Side-chain swaps in a nanobody against an EfeO-type cupredoxin-like domain

The target was an EfeO-type cupredoxin-like domain-containing protein from an unclassified Chloroflexota bacterium, and the site was a patch of its beta strands. All structures and binding effects here were computed, and none were measured.

Target sequence: MEIGPSPVPSSTGSAALPATPATSAGAVDLVMRIDMAGFTPPDLDAPADRPIRLRIVNPDNSHHSDGGGVHGFTVPSLGVDVKVPPLTSMVITIPAAPAGEYAFYCDTCCGGKENPSMNGTLRMRA

Starting nanobody, numbered sequentially along the chain: QVQLQESGGGLVAAGGSLRLSCAASGNFSSINSGGWYRQAPGKERELVASINPAGTIDYADSVKGRFTISRDNAKNTVYLAMASLKPEDTAVYYCAADVQNVDIEDENGRPVFDYWGQGTQVTVSS

This is the structural model for those sequences.
């Protein structure tokens, strides 16, 4: 379980952080994979008005000819534009947003946002 | 696009102080996160200090208590105040920043930045 950064100004490795989990700091934890076949799951569900801590996993290697194995996660309505290098993951913390549906896509490969497989929806429920 | 320019480096005696500045220019609304890295000859680049979009600050253990990161959003500038400088602090210092309204971390929990400066030399004489 992950806990947000310590409020004490220190390097990420300096103090033993926490203890335990729960959705600390009010964030909701989600995970998603992006690869040449698209997003898994293609639809994310979360409660509205809470931050979302999203782990994005890219299992593709750099030998893919389309985009060099880099995949994107773009949510234009929320101002998110993140690139995930091959064979790694990233964690992003999206600030709380109102209930609604927020389209996302990958535009780095595979036809980009014009490819239905490279699109998905973040649904934030009241 | 965002361009970052460091200034304030130079030669200083041990025990002295310097203040580095990192001015951002380009097409963006605000600098939402920033960091300072350093790289000594023959060493890997290391994170020295960071500030995330929520204002949470983190420091490397080797500089805690001596260095202070801050930002001035009106001037789109990130600062690193360095005091009690030691010969071991000699390095090229790099500014990094992001304009996205999300906190982005790699799989080890370290911040990720899209934009980087060219570096400024800090030399601390004994």

The starting model bound through CDR3. Binder Asp103 and Glu105 formed backbone hydrogen bonds with target Thr93 and Val91, and Gln100 bonded to the backbone of target Asp81. Binder Val102, Ile104 and Val112 supplied hydrophobic packing.

The first mutant combined Asp103 to Asn with Ile104 to Trp in CDR3, which calculations indicated disfavored complex formation. Asp103 had paired with target Thr93, and Ile104 had packed against target Val82 and Ile92. No reliable pose emerged. Tryptophan may have been too bulky, though neither swap was isolated.

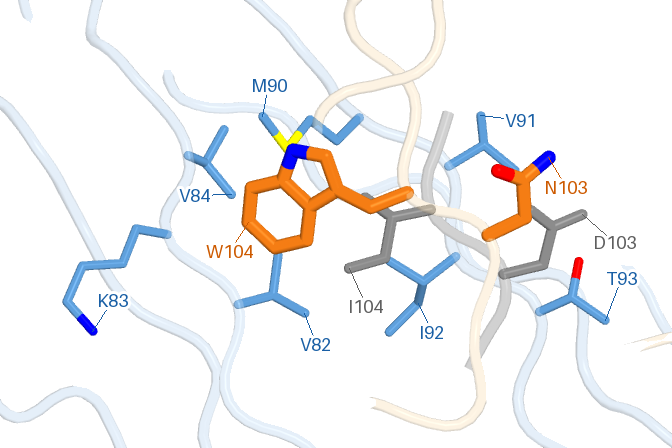
Asp103 to Asn and Ile104 to Trp, overlaid on the earlier pose near target Val82, Ile92 and Thr93, with old side chains gray, new ones orange and target residues blue. Only one of the repeated predictions is pictured each time, with dashes for its possible hydrogen bonds; the text goes by what most predictions agree on, which may be fewer bonds.

For Asp106 to Asn in CDR3, the predicted verdict was detrimental. The aspartate had only grazed target Ser89, so its contacts did not explain why removing the charge left the placement uncertain.

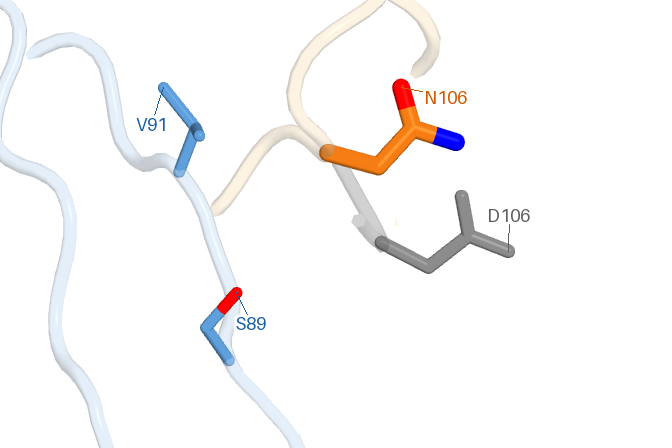
Asp106 to Asn, overlaid on the earlier pose beside target Ser89 and Val91.

Relative to the running best, Val102 to His with Asp103 to Thr weakened the predicted association. Val102 had rested against target Val80, Thr93 and Ile94, a largely nonpolar patch that might suit histidine poorly. The model could not settle on a pose, and either swap could have been responsible.

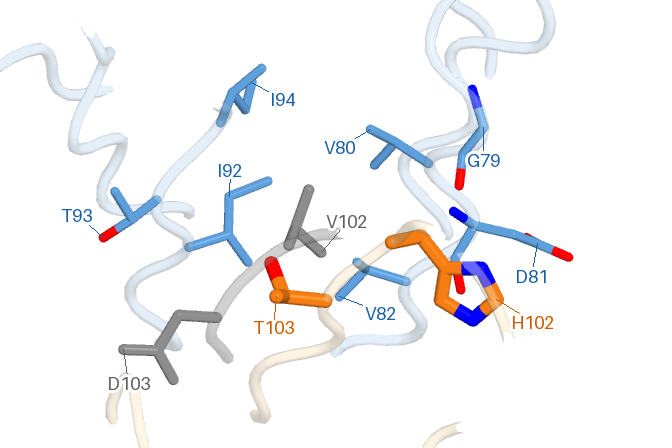
Val102 to His and Asp103 to Thr, overlaid on the earlier pose near target Val80, Thr93 and Ile94.

With Asp58 to Leu in CDR2 and Asp114 to Phe in CDR3, predicted affinity was lost. Asp58 had made no lasting target contact, and Asp114 had just brushed target Asp81. Trading both acids for hydrophobic residues gave no dependable complex, for reasons the contacts left unclear.

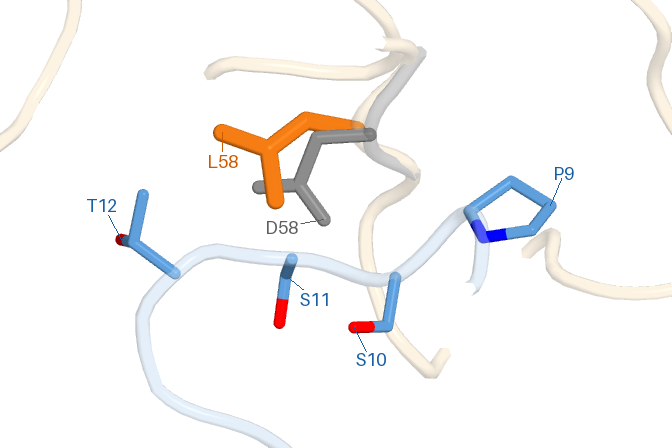
Asp58 to Leu, overlaid on the earlier pose near target Pro9 through Thr12.

Calculations indicated that Arg110 to Phe with Val112 to Lys, both in CDR3, disfavored binding. Arg110 had lacked a stable partner, but Val112 had packed against target Met90. A charge beside that methionine was a plausible cost, although the docking was too uncertain to show it.

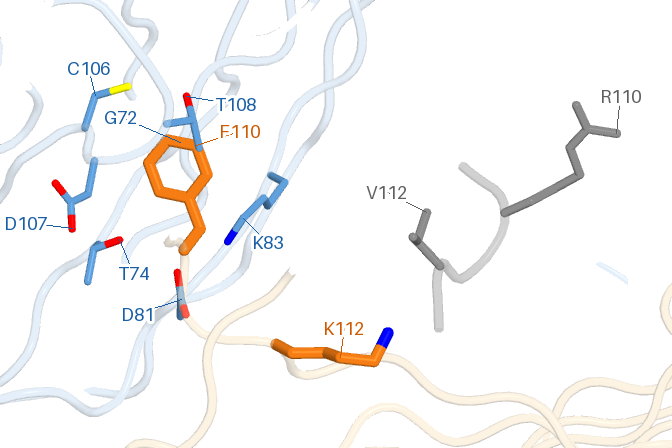
Arg110 to Phe and Val112 to Lys, overlaid on the earlier pose near target Thr74, Asp81 and Lys83.

Asp103 to Gly came back with a computed verdict of detrimental, and without a trustworthy pose. Glycine could in principle have kept the backbone bond to target Thr93, but its flexibility may have loosened that stretch of CDR3.

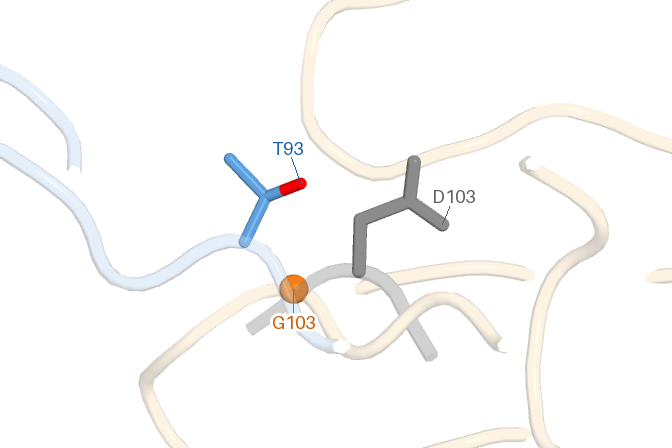
Asp103 to Gly, overlaid on the earlier pose beside target Thr93.

Against the running best, Tyr59 to Trp beside CDR2 weakened the modelled association. The tyrosine had no regular target contact, so nothing at the interface explained why the larger ring left the complex poorly defined.

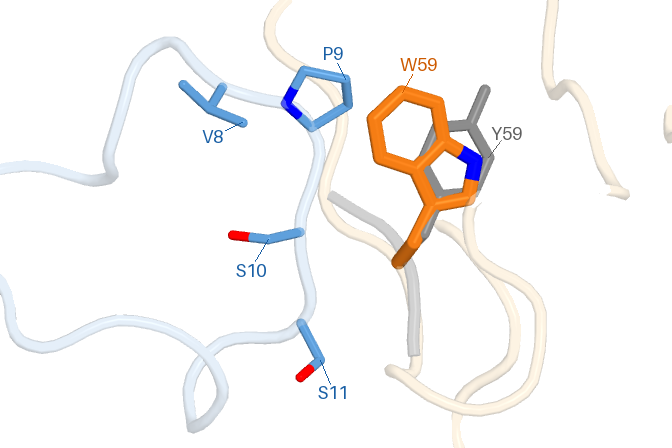
Tyr59 to Trp, overlaid on the earlier pose near target Val8 through Ser11.

As a result of Arg110 to Pro and Asp114 to Leu, expected affinity fell. Neither original residue had contributed much contact, and the mutant found no convincing placement. Proline might have strained CDR3, but its effect could not be separated from the leucine's.

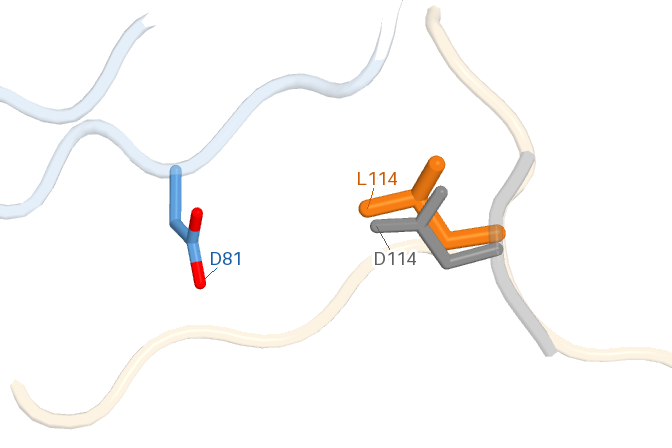
Asp114 to Leu, overlaid on the earlier pose beside target Asp81.

Calculations indicated that Thr56 to Ser with Asp58 to Glu disfavored the complex. Both were conservative CDR2 swaps at positions without persistent contacts, leaving the unresolved pose unexplained. The starting nanobody remained the running best.

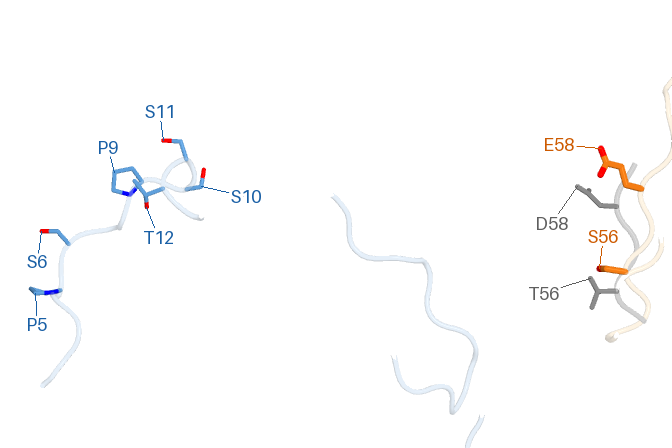
Thr56 to Ser and Asp58 to Glu near target Pro5, Ser6 and Pro9 through Thr12.

For Asp103 to Ile, the predicted verdict was strongly beneficial. Isoleucine kept the backbone bond to target Thr93 and added packing against target Ala22, Thr23 and Thr93. The pose shifted, and binder Ala54 in CDR2 came to rest on target Thr23. A branched hydrophobic side chain probably suited those methyl-bearing neighbors better than a carboxylate, bridging the target's strand and its N-terminal loop. This mutant became the running best.

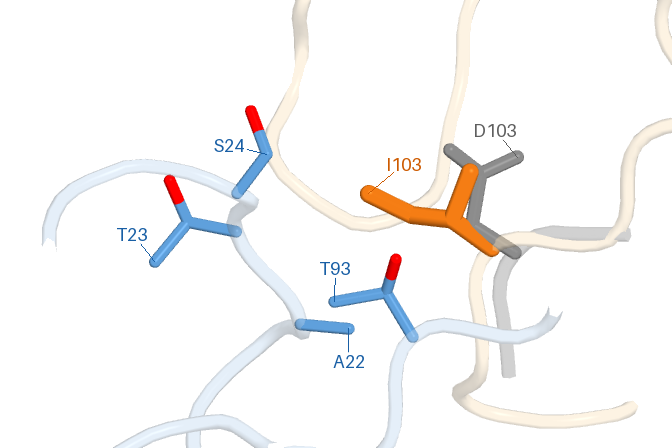
Asp103 to Ile beside target Ala22, Thr23, Ser24 and Thr93, with the old binder overlaid on the new pose.

Relative to that design, Thr56 to Arg with Asp114 to Tyr strengthened the predicted association. Position 56 held no steady contact before or after. Asp114 had also been idle in the running best, whereas tyrosine packed against target Val82 and Lys83 and hydrogen-bonded to the Lys83 backbone. The pose shifted, and binder Glu107 gained packing on target Ser89.

The contacts pointed to tyrosine, which offers both a ring and a hydroxyl, but it was never tried alone. Phenylalanine and leucine had appeared there with other partners and before Ile103, so they made imperfect comparisons. Both new swaps were carried forward.

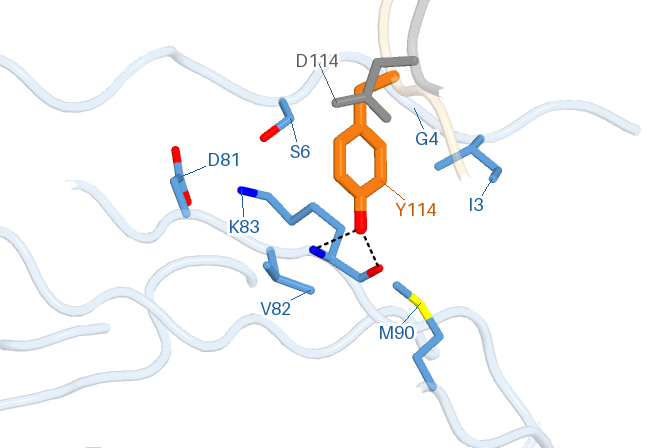
Asp114 to Tyr near target Asp81, Val82, Lys83 and Met90.

With Pro53 to Ile in CDR2 and Ile103 to Met, much predicted affinity was lost. The nanobody docked differently, and position 53 gave up its faint contact with target Pro21. Methionine kept the backbone bond to target Thr93 but lost the packing on Ala22, Thr23 and Thr93. Hydrophobicity alone may not have sufficed at 103, though losing the proline could also have mattered.

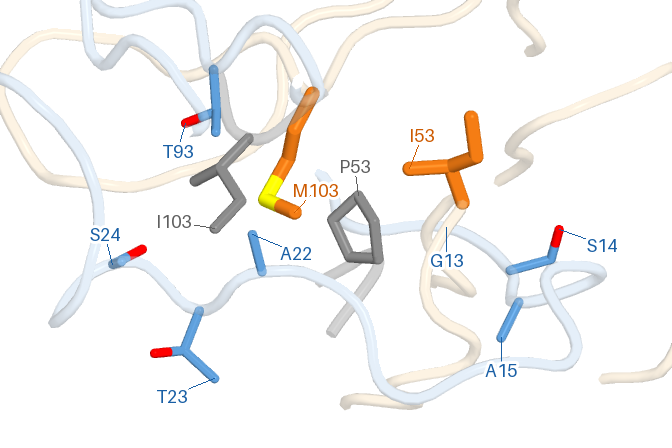
Pro53 to Ile and Ile103 to Met near target Gly13 through Ala15, Ala22, Thr23 and Thr93.

Calculations indicated that Gln100 to Ser in CDR3 disfavored complex formation. Serine preserved both the backbone-directed hydrogen bond and the packing at target Asp81, but the pose moved. Binder Val99 and Asn101 picked up contacts with target Asp81 and Gly79, respectively. Meanwhile binder Ala54, Val112 and Tyr114 lost their packing on target Thr23, Met90 and Val82, in that order. Glutamine's longer reach may have held the nanobody where those more distant contacts could form.

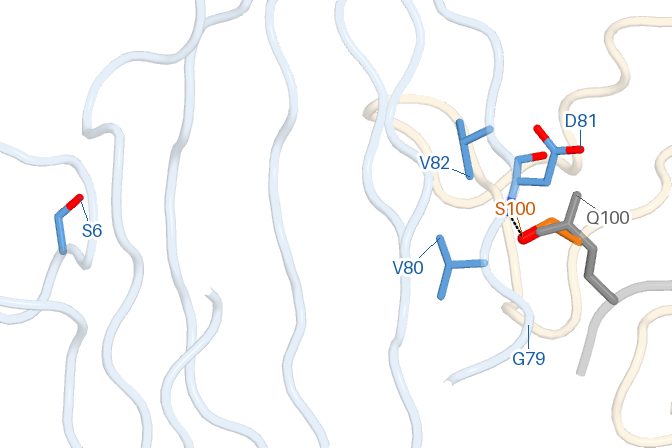
Gln100 to Ser near target Gly79 through Val82.

Phe113 to Val in CDR3 received a computed verdict of strongly detrimental, with no credible docking. The phenylalanine had only skimmed target Ile3, too little to explain the drop. Its ring may instead have supported the loop's shape.

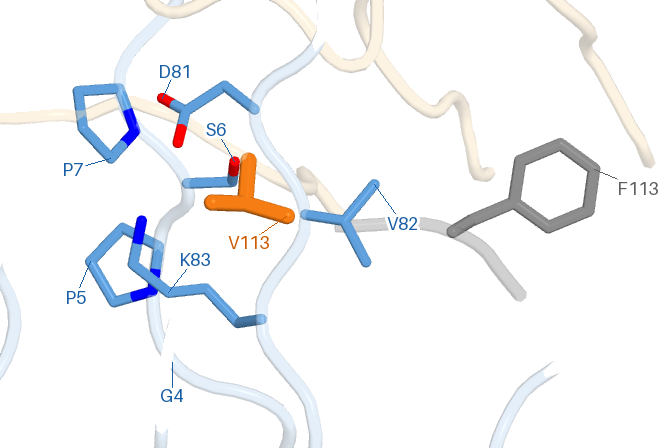
Phe113 to Val, overlaid on the earlier pose near target Gly4 through Pro7 and Asp81 through Lys83.

Compared with the running best, Ile104 to Ala greatly weakened the predicted association. Isoleucine had packed against target Val82 and Ile92, and the alanine mutant had no well-defined pose. Together with the earlier tryptophan double mutant, this suggested a hydrophobic patch suited to a medium-sized side chain.

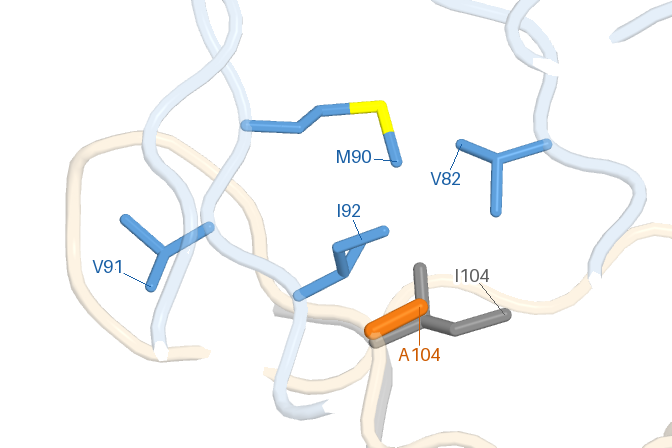
Ile104 to Ala, overlaid on the earlier pose near target Val82, Met90 and Ile92.

As a result of Ala54 to Phe and Glu107 to Asp, expected affinity dropped sharply. The pose shifted, and position 54 packed on target Pro95 instead of Thr23. Asp107 kept the hydrogen bond to target Ser89 and gained a salt bridge with target Arg55, but lost its packing on Ser89. The bulky ring or the shorter acid may have pulled the interface out of alignment.

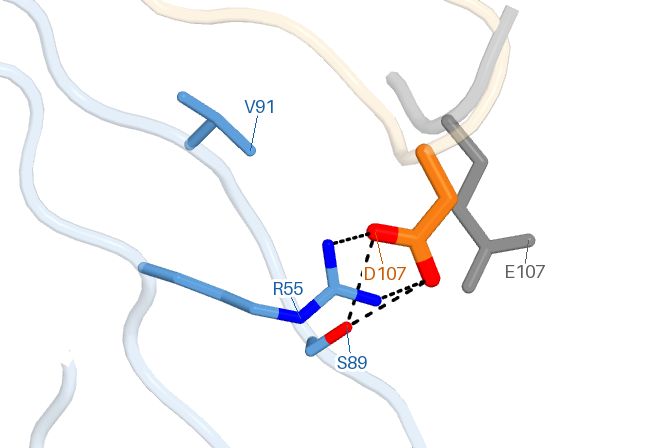
Glu107 to Asp beside target Arg55, Ser89 and Val91, with the old binder overlaid on the new pose.

The best design overall carried Thr56 to Arg, Asp103 to Ile and Asp114 to Tyr. It was predicted to bind far better than the start, with a confidently modelled interface.

Final nanobody: QVQLQESGGGLVAAGGSLRLSCAASGNFSSINSGGWYRQAPGKERELVASINPAGRIDYADSVKGRFTISRDNAKNTVYLAMASLKPEDTAVYYCAADVQNVIIEDENGRPVFYYWGQGTQVTVSS

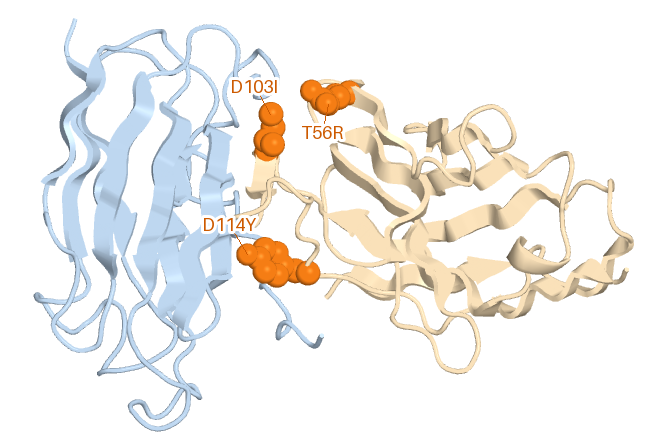
The whole final complex, with the target pale blue, the binder pale orange and the changed side chains as orange spheres.

The predictions favored a CDR3 that paired its backbone with target Val91 and Thr93, through binder Glu105 and Ile103, and packed hydrophobic side chains alongside. The clearest preferences were isoleucine at binder 103, against target Ala22, Thr23 and Thr93, and at 104, against target Val82 and Ile92. They also favored the reach of Gln100 toward target Asp81 and the aromatic ring of Phe113. With less certainty, since these were only changed in pairs, they supported tyrosine at 114, valines at 102 and 112, alanine at 54 and glutamate at 107.

The predictions argued against shrinking positions 100, 104 or 113, putting glycine at 103, or swapping Asp106 to Asn or Tyr59 to Trp. They also cautioned against trusting a new salt bridge or hydrogen bond when existing packing was lost along the way.